Tuning a minibinder against a Marinobacterium virion structural protein

The target was a virion structural protein from Marinobacterium, or possibly one domain of it. Its binding site lay along two exposed strand edges and the neighbouring loops.

Target sequence: MATNSNFKLHTDAALTTEMTSIKDLAHNANLNDNPKDFIVYLGNKIDDPLDAGSITLLNETNPDVDPILFYAEDVAPGAGHSVNEITLALSAAALGTNNAGDPLPLGTRVRSGVSNAVAIHVRSINTVTELSISDEIEFWLSSTIETETAALP

Starting minibinder, 71 residues: QERSEEEEELDEFLAELENRNPDDFTREDLLEIMEEFAERFGEKLELTFIRSSIDEADIFRALIRELRERR

Predicted structure:
Amino acid sequence: MATNSNFKLHTDAALTTEMTSIKDLAHNANLNDNPKDFIVYLGNKIDDPLDAGSITLLNETNPDVDPILFYAEDVAPGAGHSVNEITLALSAAALGTNNAGDPLPLGTRVRSGVSNAVAIHVRSINTVTELSISDEIEFWLSSTIETETAALP
Amino acid sequence: QERSEEEEELDEFLAELENRNPDDFTREDLLEIMEEFAERFGEKLELTFIRSSIDEADIFRALIRELRERR
Repeated sequence: MATNSNFKLHTDAALTTEMTSIKDLAHNANLNDNPKDFIVYLGNKIDDPLDAGSITLLNETNPDVDPILFYAEDVAPGAGHSVNEITLALSAAALGTNNAGDPLPLGTRVRSGVSNAVAIHVRSINTVTELSISDEIEFWLSSTIETETAALP
Repeated sequence: QERSEEEEELDEFLAELENRNPDDFTREDLLEIMEEFAERFGEKLELTFIRSSIDEADIFRALIRELRERR
């Protein structure tokens, strides 16, 4: 077991370009240039349809019962940004109805393989009026375990 | 030709930055560059990087990309 998740965020649905910086966003603090919508793709391309090599994410605490949560976290509260700037959704339409700052349930299982990649729609609304450089907003998963997909019922 | 004066000033601003080594900047240096840009061109920029281990050279490259879009 590696210390890092084998599931990564990518810029593309084919999972060919892993994100080292999910999004470089420039905001003109003098104007309302919001929202900025984009998609990130959560997945692992290592096992496209092989049962023995395929892995599945499960919620750690109550696997197969509780959903896996994807969420924004503010690692520097009070530094100018907050998770309330970020709305997450599984579709573009749901960006208009989901609540900013809420975690996004991904279901009880997320499987490896390109065809199982999860498209996560993101809406960013930046209301900072000061000139700054920020890296305080991060994307996280709830605590998960990874198991070989073939070992599940 | 009237409109090219501001564009020419931006070209000169960018040319000076593009001659610099990206590895030479602290975060404070980058904020000073952004402050100078705001003073001369009227735009206060806020740069946000989500889920990144980002160093100052990467911030500088992102800033240059943003300024180039203003040409």

The binder's strand, Leu45 to Phe49, formed backbone hydrogen bonds with target Leu25 and His27 on one side and target Ser132 and Ser134 on the other. Its second helix covered target Leu131 and Ile133, while its third reached target Asp24, Ala26 and Ile133. Every structure and binding outcome described here was predicted by computer, not measured.

The first candidate carried E46V and I50F. Binder Glu46 had hydrogen-bonded to target His81, Asn126 and Ser132, and binder Ile50 had rested against target Ile137 and Phe139. Computed binding went up sharply, and this became the baseline, the best design so far. Valine gave up those side-chain bonds but kept the strand pairing and lay against target Asn126 and Val128. Phenylalanine extended the packing to target Lys23, Leu25, Phe38 and Ile86. A better-filled hydrophobic pocket and valine's preference for strands could both have contributed.

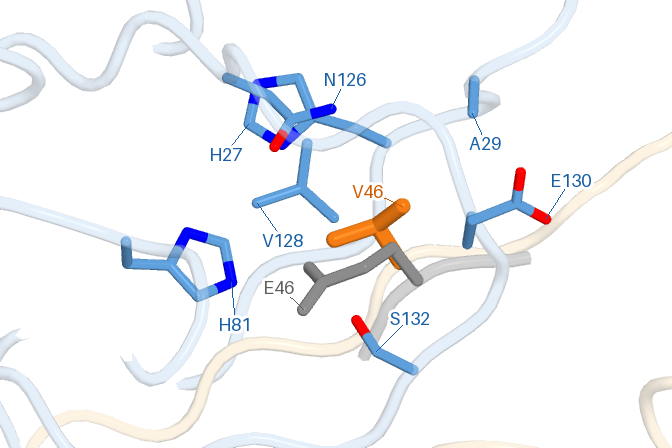
E46V near target His27, His81, Asn126 and Val128, with the old side chain gray, the new one orange and target residues blue. Here and below, any dashes link polar atoms that lie close in one sampled model; the text follows the consensus of the predictions, so the two can differ.

Next came E35D and S53P. Binder Glu35 had leaned on target Leu131, while binder Ser53 had only grazed target Asp135. The candidate ranked better, and both mutations joined the baseline. Their own contacts were unchanged, but binder Ser52 now met target Asp135 and Glu138, and the backbone of binder Ile54 bonded to that aspartate. Proline may have steadied the loop, although its effect was not isolated.

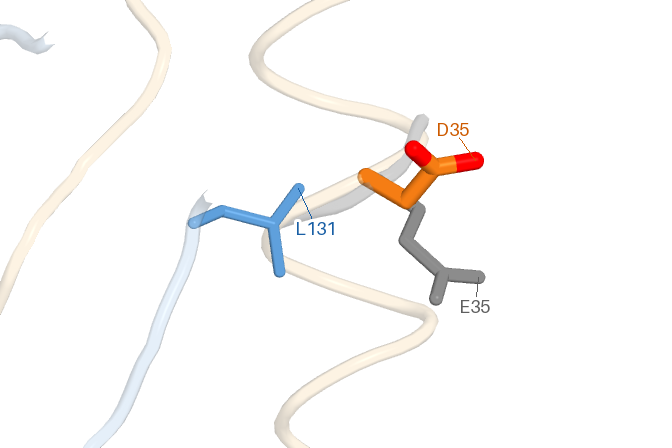
E35D beside target Leu131.

D35E restored the glutamate next to target Leu131, while R51G removed an arginine that had brushed target Thr20, Ile22 and Asp135. Computed binding was essentially unchanged, so the baseline stayed. Glutamate made the same contact as aspartate, glycine remained peripheral, and binder Ser52 and Ile54 lost interactions with target Asp135. The arginine side chain appeared dispensable.

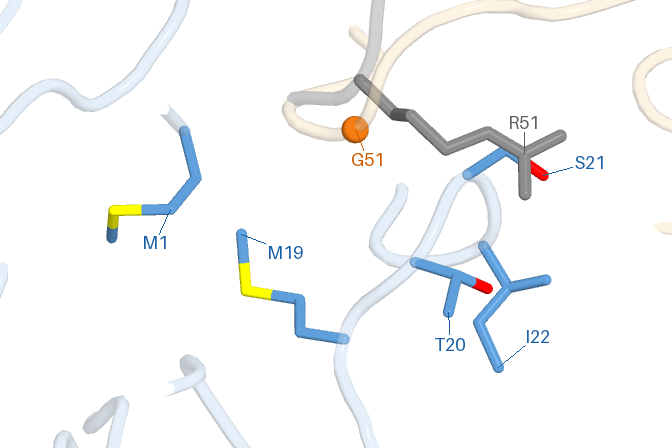
R51G near target Thr20, Ser21 and Ile22.

K44R and S52V altered the loops flanking the binder's strand. Binder Lys44 had lain along target Ala29, Asn30 and Leu131 and formed a salt bridge with target Glu130; binder Ser52 had touched target Asp135 and Glu138. The modelled interface deteriorated greatly. Arginine bonded to target Asn30 and Thr129 but lacked the salt bridge, and the valine-bearing loop lost contacts with target Asp135. Either loss could have mattered, and conserving a charge did not conserve its pairing.

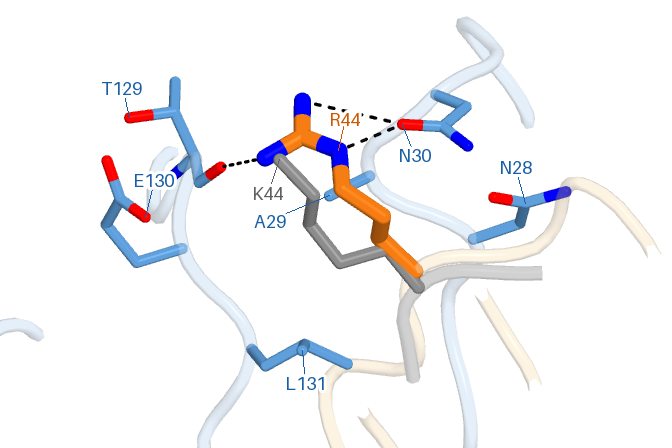
K44R among target Asn30, Thr129 and Glu130.

Within the strand, L47M replaced a leucine lying on target Ala26, and F49P replaced a ring touching target Ile22, Asp24, Ile133 and Asp135. This candidate was expected to be a much weaker binder. Methionine met target Ile133 instead, and the backbone bonds from binder positions 49 and 50 to target Ser134 and Lys23 vanished. Proline has no amide hydrogen to donate, which probably disrupted the pairing.

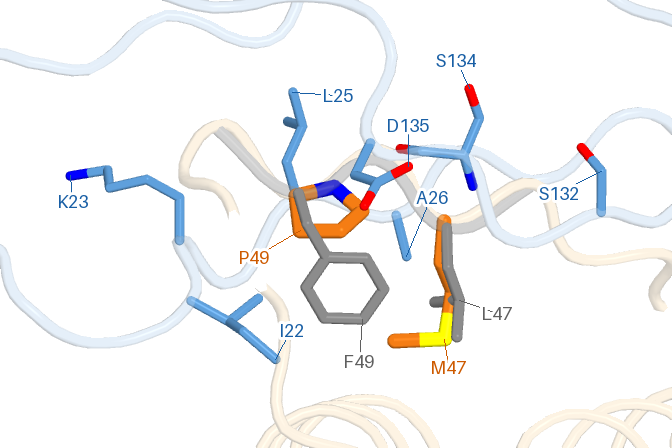
F49P and L47M near target Ile22, Ala26 and Ser134.

E43V and K44D changed a glutamate resting on target Asn28 and the lysine paired with target Glu130. The pair ranked worse. Valine preserved the glutamate's contact, but aspartate lost the salt bridge and most of the lysine's packing. A short, negative side chain was plausibly ill suited to this acidic neighbour.

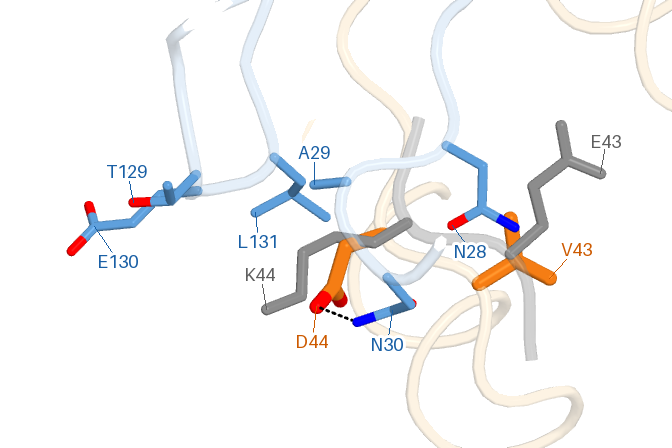
K44D and E43V near target Asn28, Asn30 and Glu130.

Another candidate combined L47Y, at the leucine over target Ala26, with F49L, at the ring spanning target Ile22 and Ile133. Computed binding fell steeply. The binder could not be placed reliably on the target, so no contacts were available to explain why.

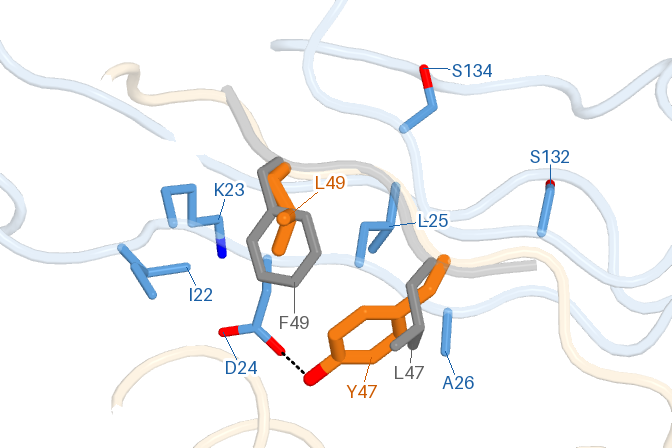
F49L and L47Y with target Ile22, Asp24 and Ala26.

L47V shortened that same leucine, and R65Y replaced an arginine that had formed a salt bridge with target Asp24. The result ranked far below the baseline. Valine kept its backbone bonds but no longer reached target Ala26, and tyrosine found no lasting partner. The bridge to target Glu130 also disappeared, so lost packing and lost charge pairing may have compounded each other.

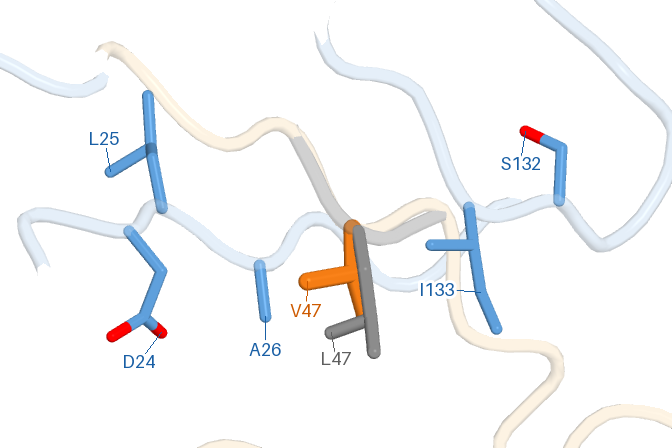
L47V near target Ala26, Ser132 and Ile133.

E43N and R70I acted at the margins, where binder Glu43 had touched target Asn28 and binder Arg70 had skimmed target Ala26. Computed binding went down. Asparagine added a hydrogen bond to target Asn28, but isoleucine made no stable contact. Interactions lost elsewhere, with target Glu130, Asp135 and Glu138, may have outweighed the new bond.

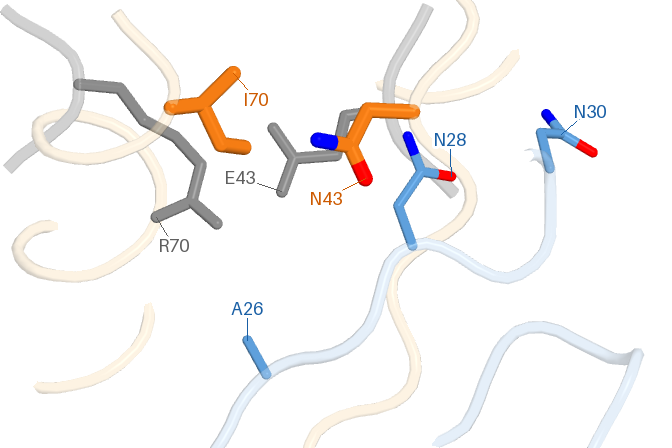
E43N and R70I with target Ala26, Asn28 and Asn30.

K44M removed the charge facing target Glu130, while D58E lengthened an aspartate that had sat against target Ile22. A weaker binder was expected. Methionine reproduced much of the lysine's packing but could not form a salt bridge, and glutamate only brushed target Ser21. This suggested that the lysine's charge mattered, though the lost helix contact offered another explanation.

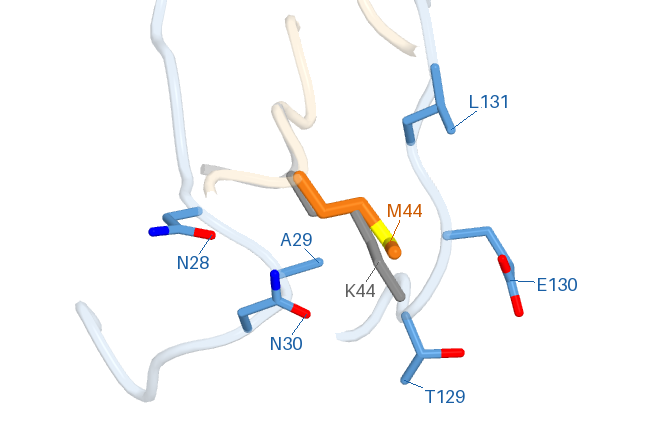
K44M beside target Ala29, Glu130 and Leu131.

L45K was paired with A62L. Binder Leu45 had held target Ser132 through its backbone, and binder Ala62 had touched target Asp24. The modelled interface deteriorated markedly. The new lysine lost the backbone pairing, and neighbouring binder Lys44 lost some packing, while the new leucine still met target Asp24. Perhaps the original leucine had supported the strand from within the binder.

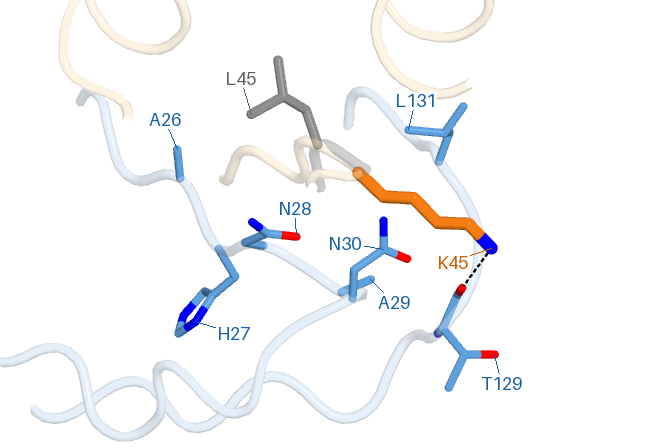
L45K near target His27, Asn28 and Leu131.

L45N and L47I changed both strand leucines, which had paired with target Ser132, the latter also meeting target Ala26 and Ser134. This candidate ranked far worse. No dependable bound arrangement emerged, leaving a disturbed strand as only a possible cause.

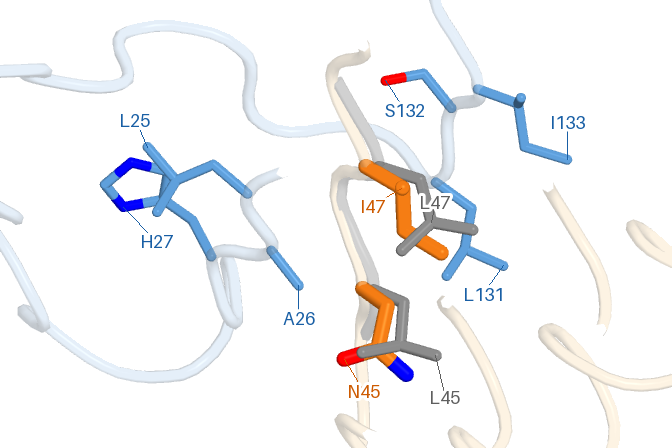
L47I and L45N with target Ala26, His27 and Ser132.

A62L, at the alanine beside target Asp24, was then combined with L45E, at the leucine bonded to target Ser132. Computed binding dropped heavily. Both contacts survived, although the binder lost interactions with target Asp135 and Glu138. Losing a hydrophobic side chain at binder position 45 or crowding position 62 could have been responsible; the contacts did not settle which.

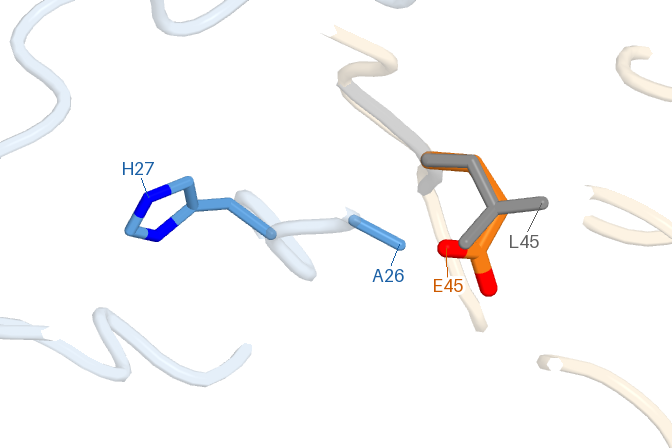
L45E beside target Ala26 and His27.

E43K reversed the charge next to target Asn28, and L47V trimmed the leucine covering target Ala26. The candidate was expected to bind much more weakly. Lysine made only glancing contacts, and valine again fell short of target Ala26. Every replacement of binder Leu47 had fared badly, hinting that its shape mattered, although none was made alone.

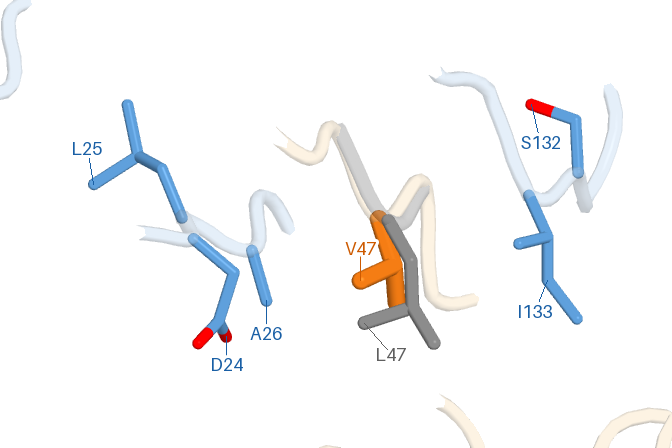
L47V with target Leu25, Ala26 and Ile133.

F49Y added a hydroxyl to the ring touching target Ile22, Asp24, Ile133 and Asp135, and E66D shortened a glutamate lying on target Ala26, close to the like-charged target Asp24. The modelled interface deteriorated substantially. Tyrosine kept the ring's contacts except target Asp135, aspartate scarcely reached target Ala26, and the bridge to target Glu130 broke. The hydroxyl or the shorter helix side chain may have shifted the fit.

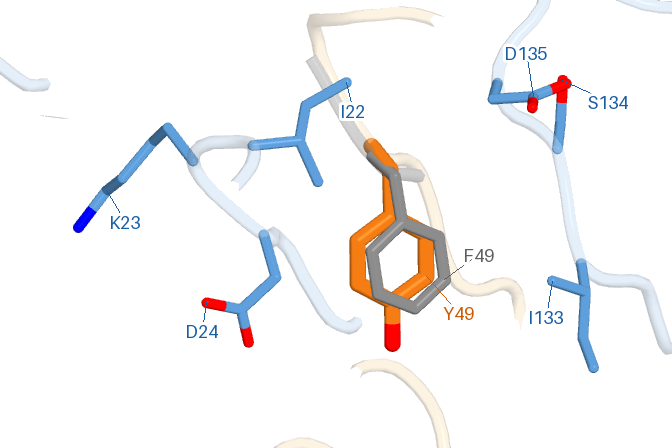
F49Y among target Ile22, Asp24, Ile133 and Asp135.

E43Q neutralized the glutamate on target Asn28, while F50W enlarged the ring nestled among target Leu25, Phe38, Ile137 and Phe139. Together they ranked far worse. Glutamine kept its contact, and tryptophan additionally reached target Met19 but lost the backbone bond to target Lys23. The larger ring probably fitted only by displacing the backbone.

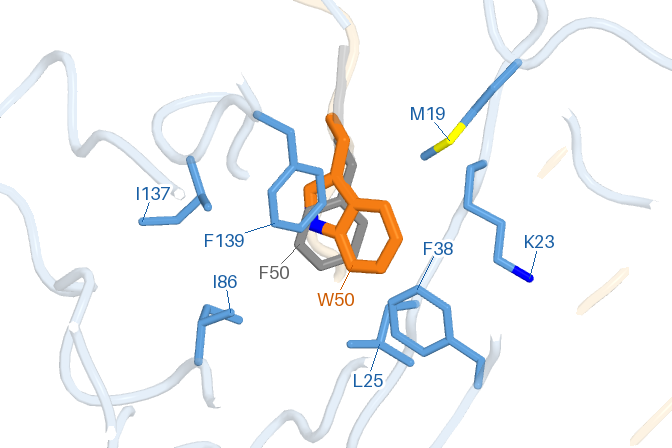
F50W among target Met19, Lys23, Leu25, Phe38 and Phe139.

E43D shortened the glutamate beside target Asn28, and T48D replaced a threonine whose backbone had paired with target Leu25. Computed binding went far down. The aspartates gained hydrogen bonds to target Asn28 and His81, respectively, but binder Asp48 sat near target Glu85. Charge repulsion and aspartate's poor suitability for strands likely outweighed those gains.

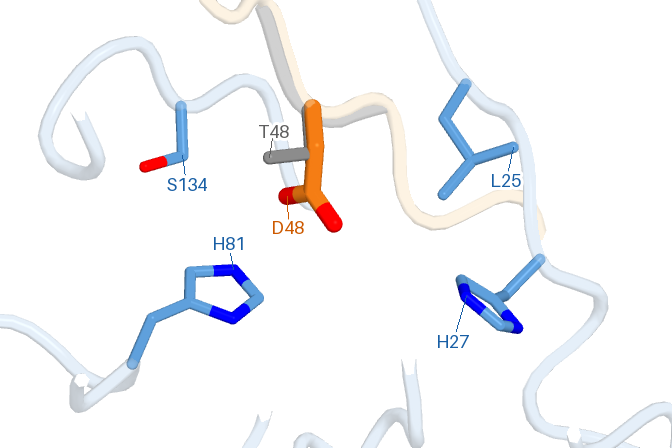
T48D near target Leu25, His27 and His81.

R51G and S52G stripped the side chains from an arginine at the fringe of the site and a serine touching target Asp135 and Glu138. The modelled interface improved, and both mutations were kept. The glycines made only faint contacts, while binder Val46 gained packing against target His27, and binder Glu66 against target Asp24. A more flexible loop may have let the rest of the binder settle.

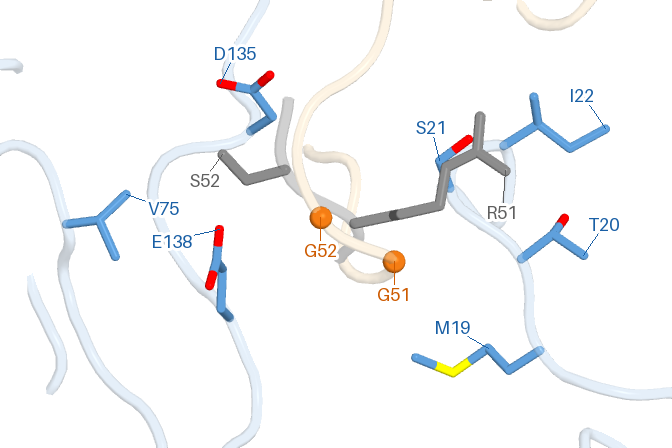
R51G and S52G near target Thr20, Ser21, Asp135 and Glu138.

That candidate was the best overall. Carrying E35D, E46V, I50F, R51G, S52G and S53P, it ranked far better than the start and had a confidently predicted interface.

Final sequence: QERSEEEEELDEFLAELENRNPDDFTREDLLEIMDEFAERFGEKLVLTFFGGPIDEADIFRALIRELRERR

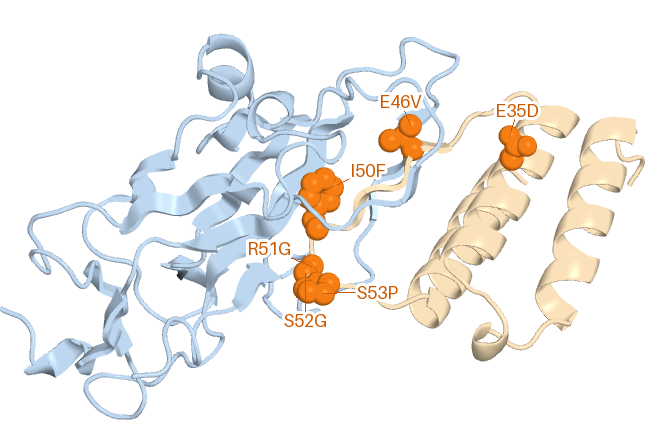
The final complex, with the target pale blue, the binder pale orange and side chains that differ from the start as orange spheres.

Against this target, the predictions favored a binder whose residues 44 to 50 kept their backbone pairing with both target edges. Along that binder segment, they preferred Lys44 for its reach to target Glu130, leucines at 45 and 47, strand-friendly valine and threonine at 46 and 48, and phenylalanines at 49 and 50, the latter filling the target's hydrophobic pocket. Binder Leu31, Met34 and Ile59 supplied hydrophobic cover for target Leu131 and Ile133, and binder Arg65 answered the charge of target Asp24. In the binder loop at 51 to 53, two glycines and a proline were favored, apparently for backbone shape more than contact.

Since mutations came in pairs, the warnings remained inferences. The predictions disfavored proline in the binder's strand, polar residues at 45, reshaping 47 or 49, an acid at 48, tryptophan at 50 and leucine at 62. They also went against replacing binder Glu43 or Lys44, even when the substitute made a new hydrogen bond.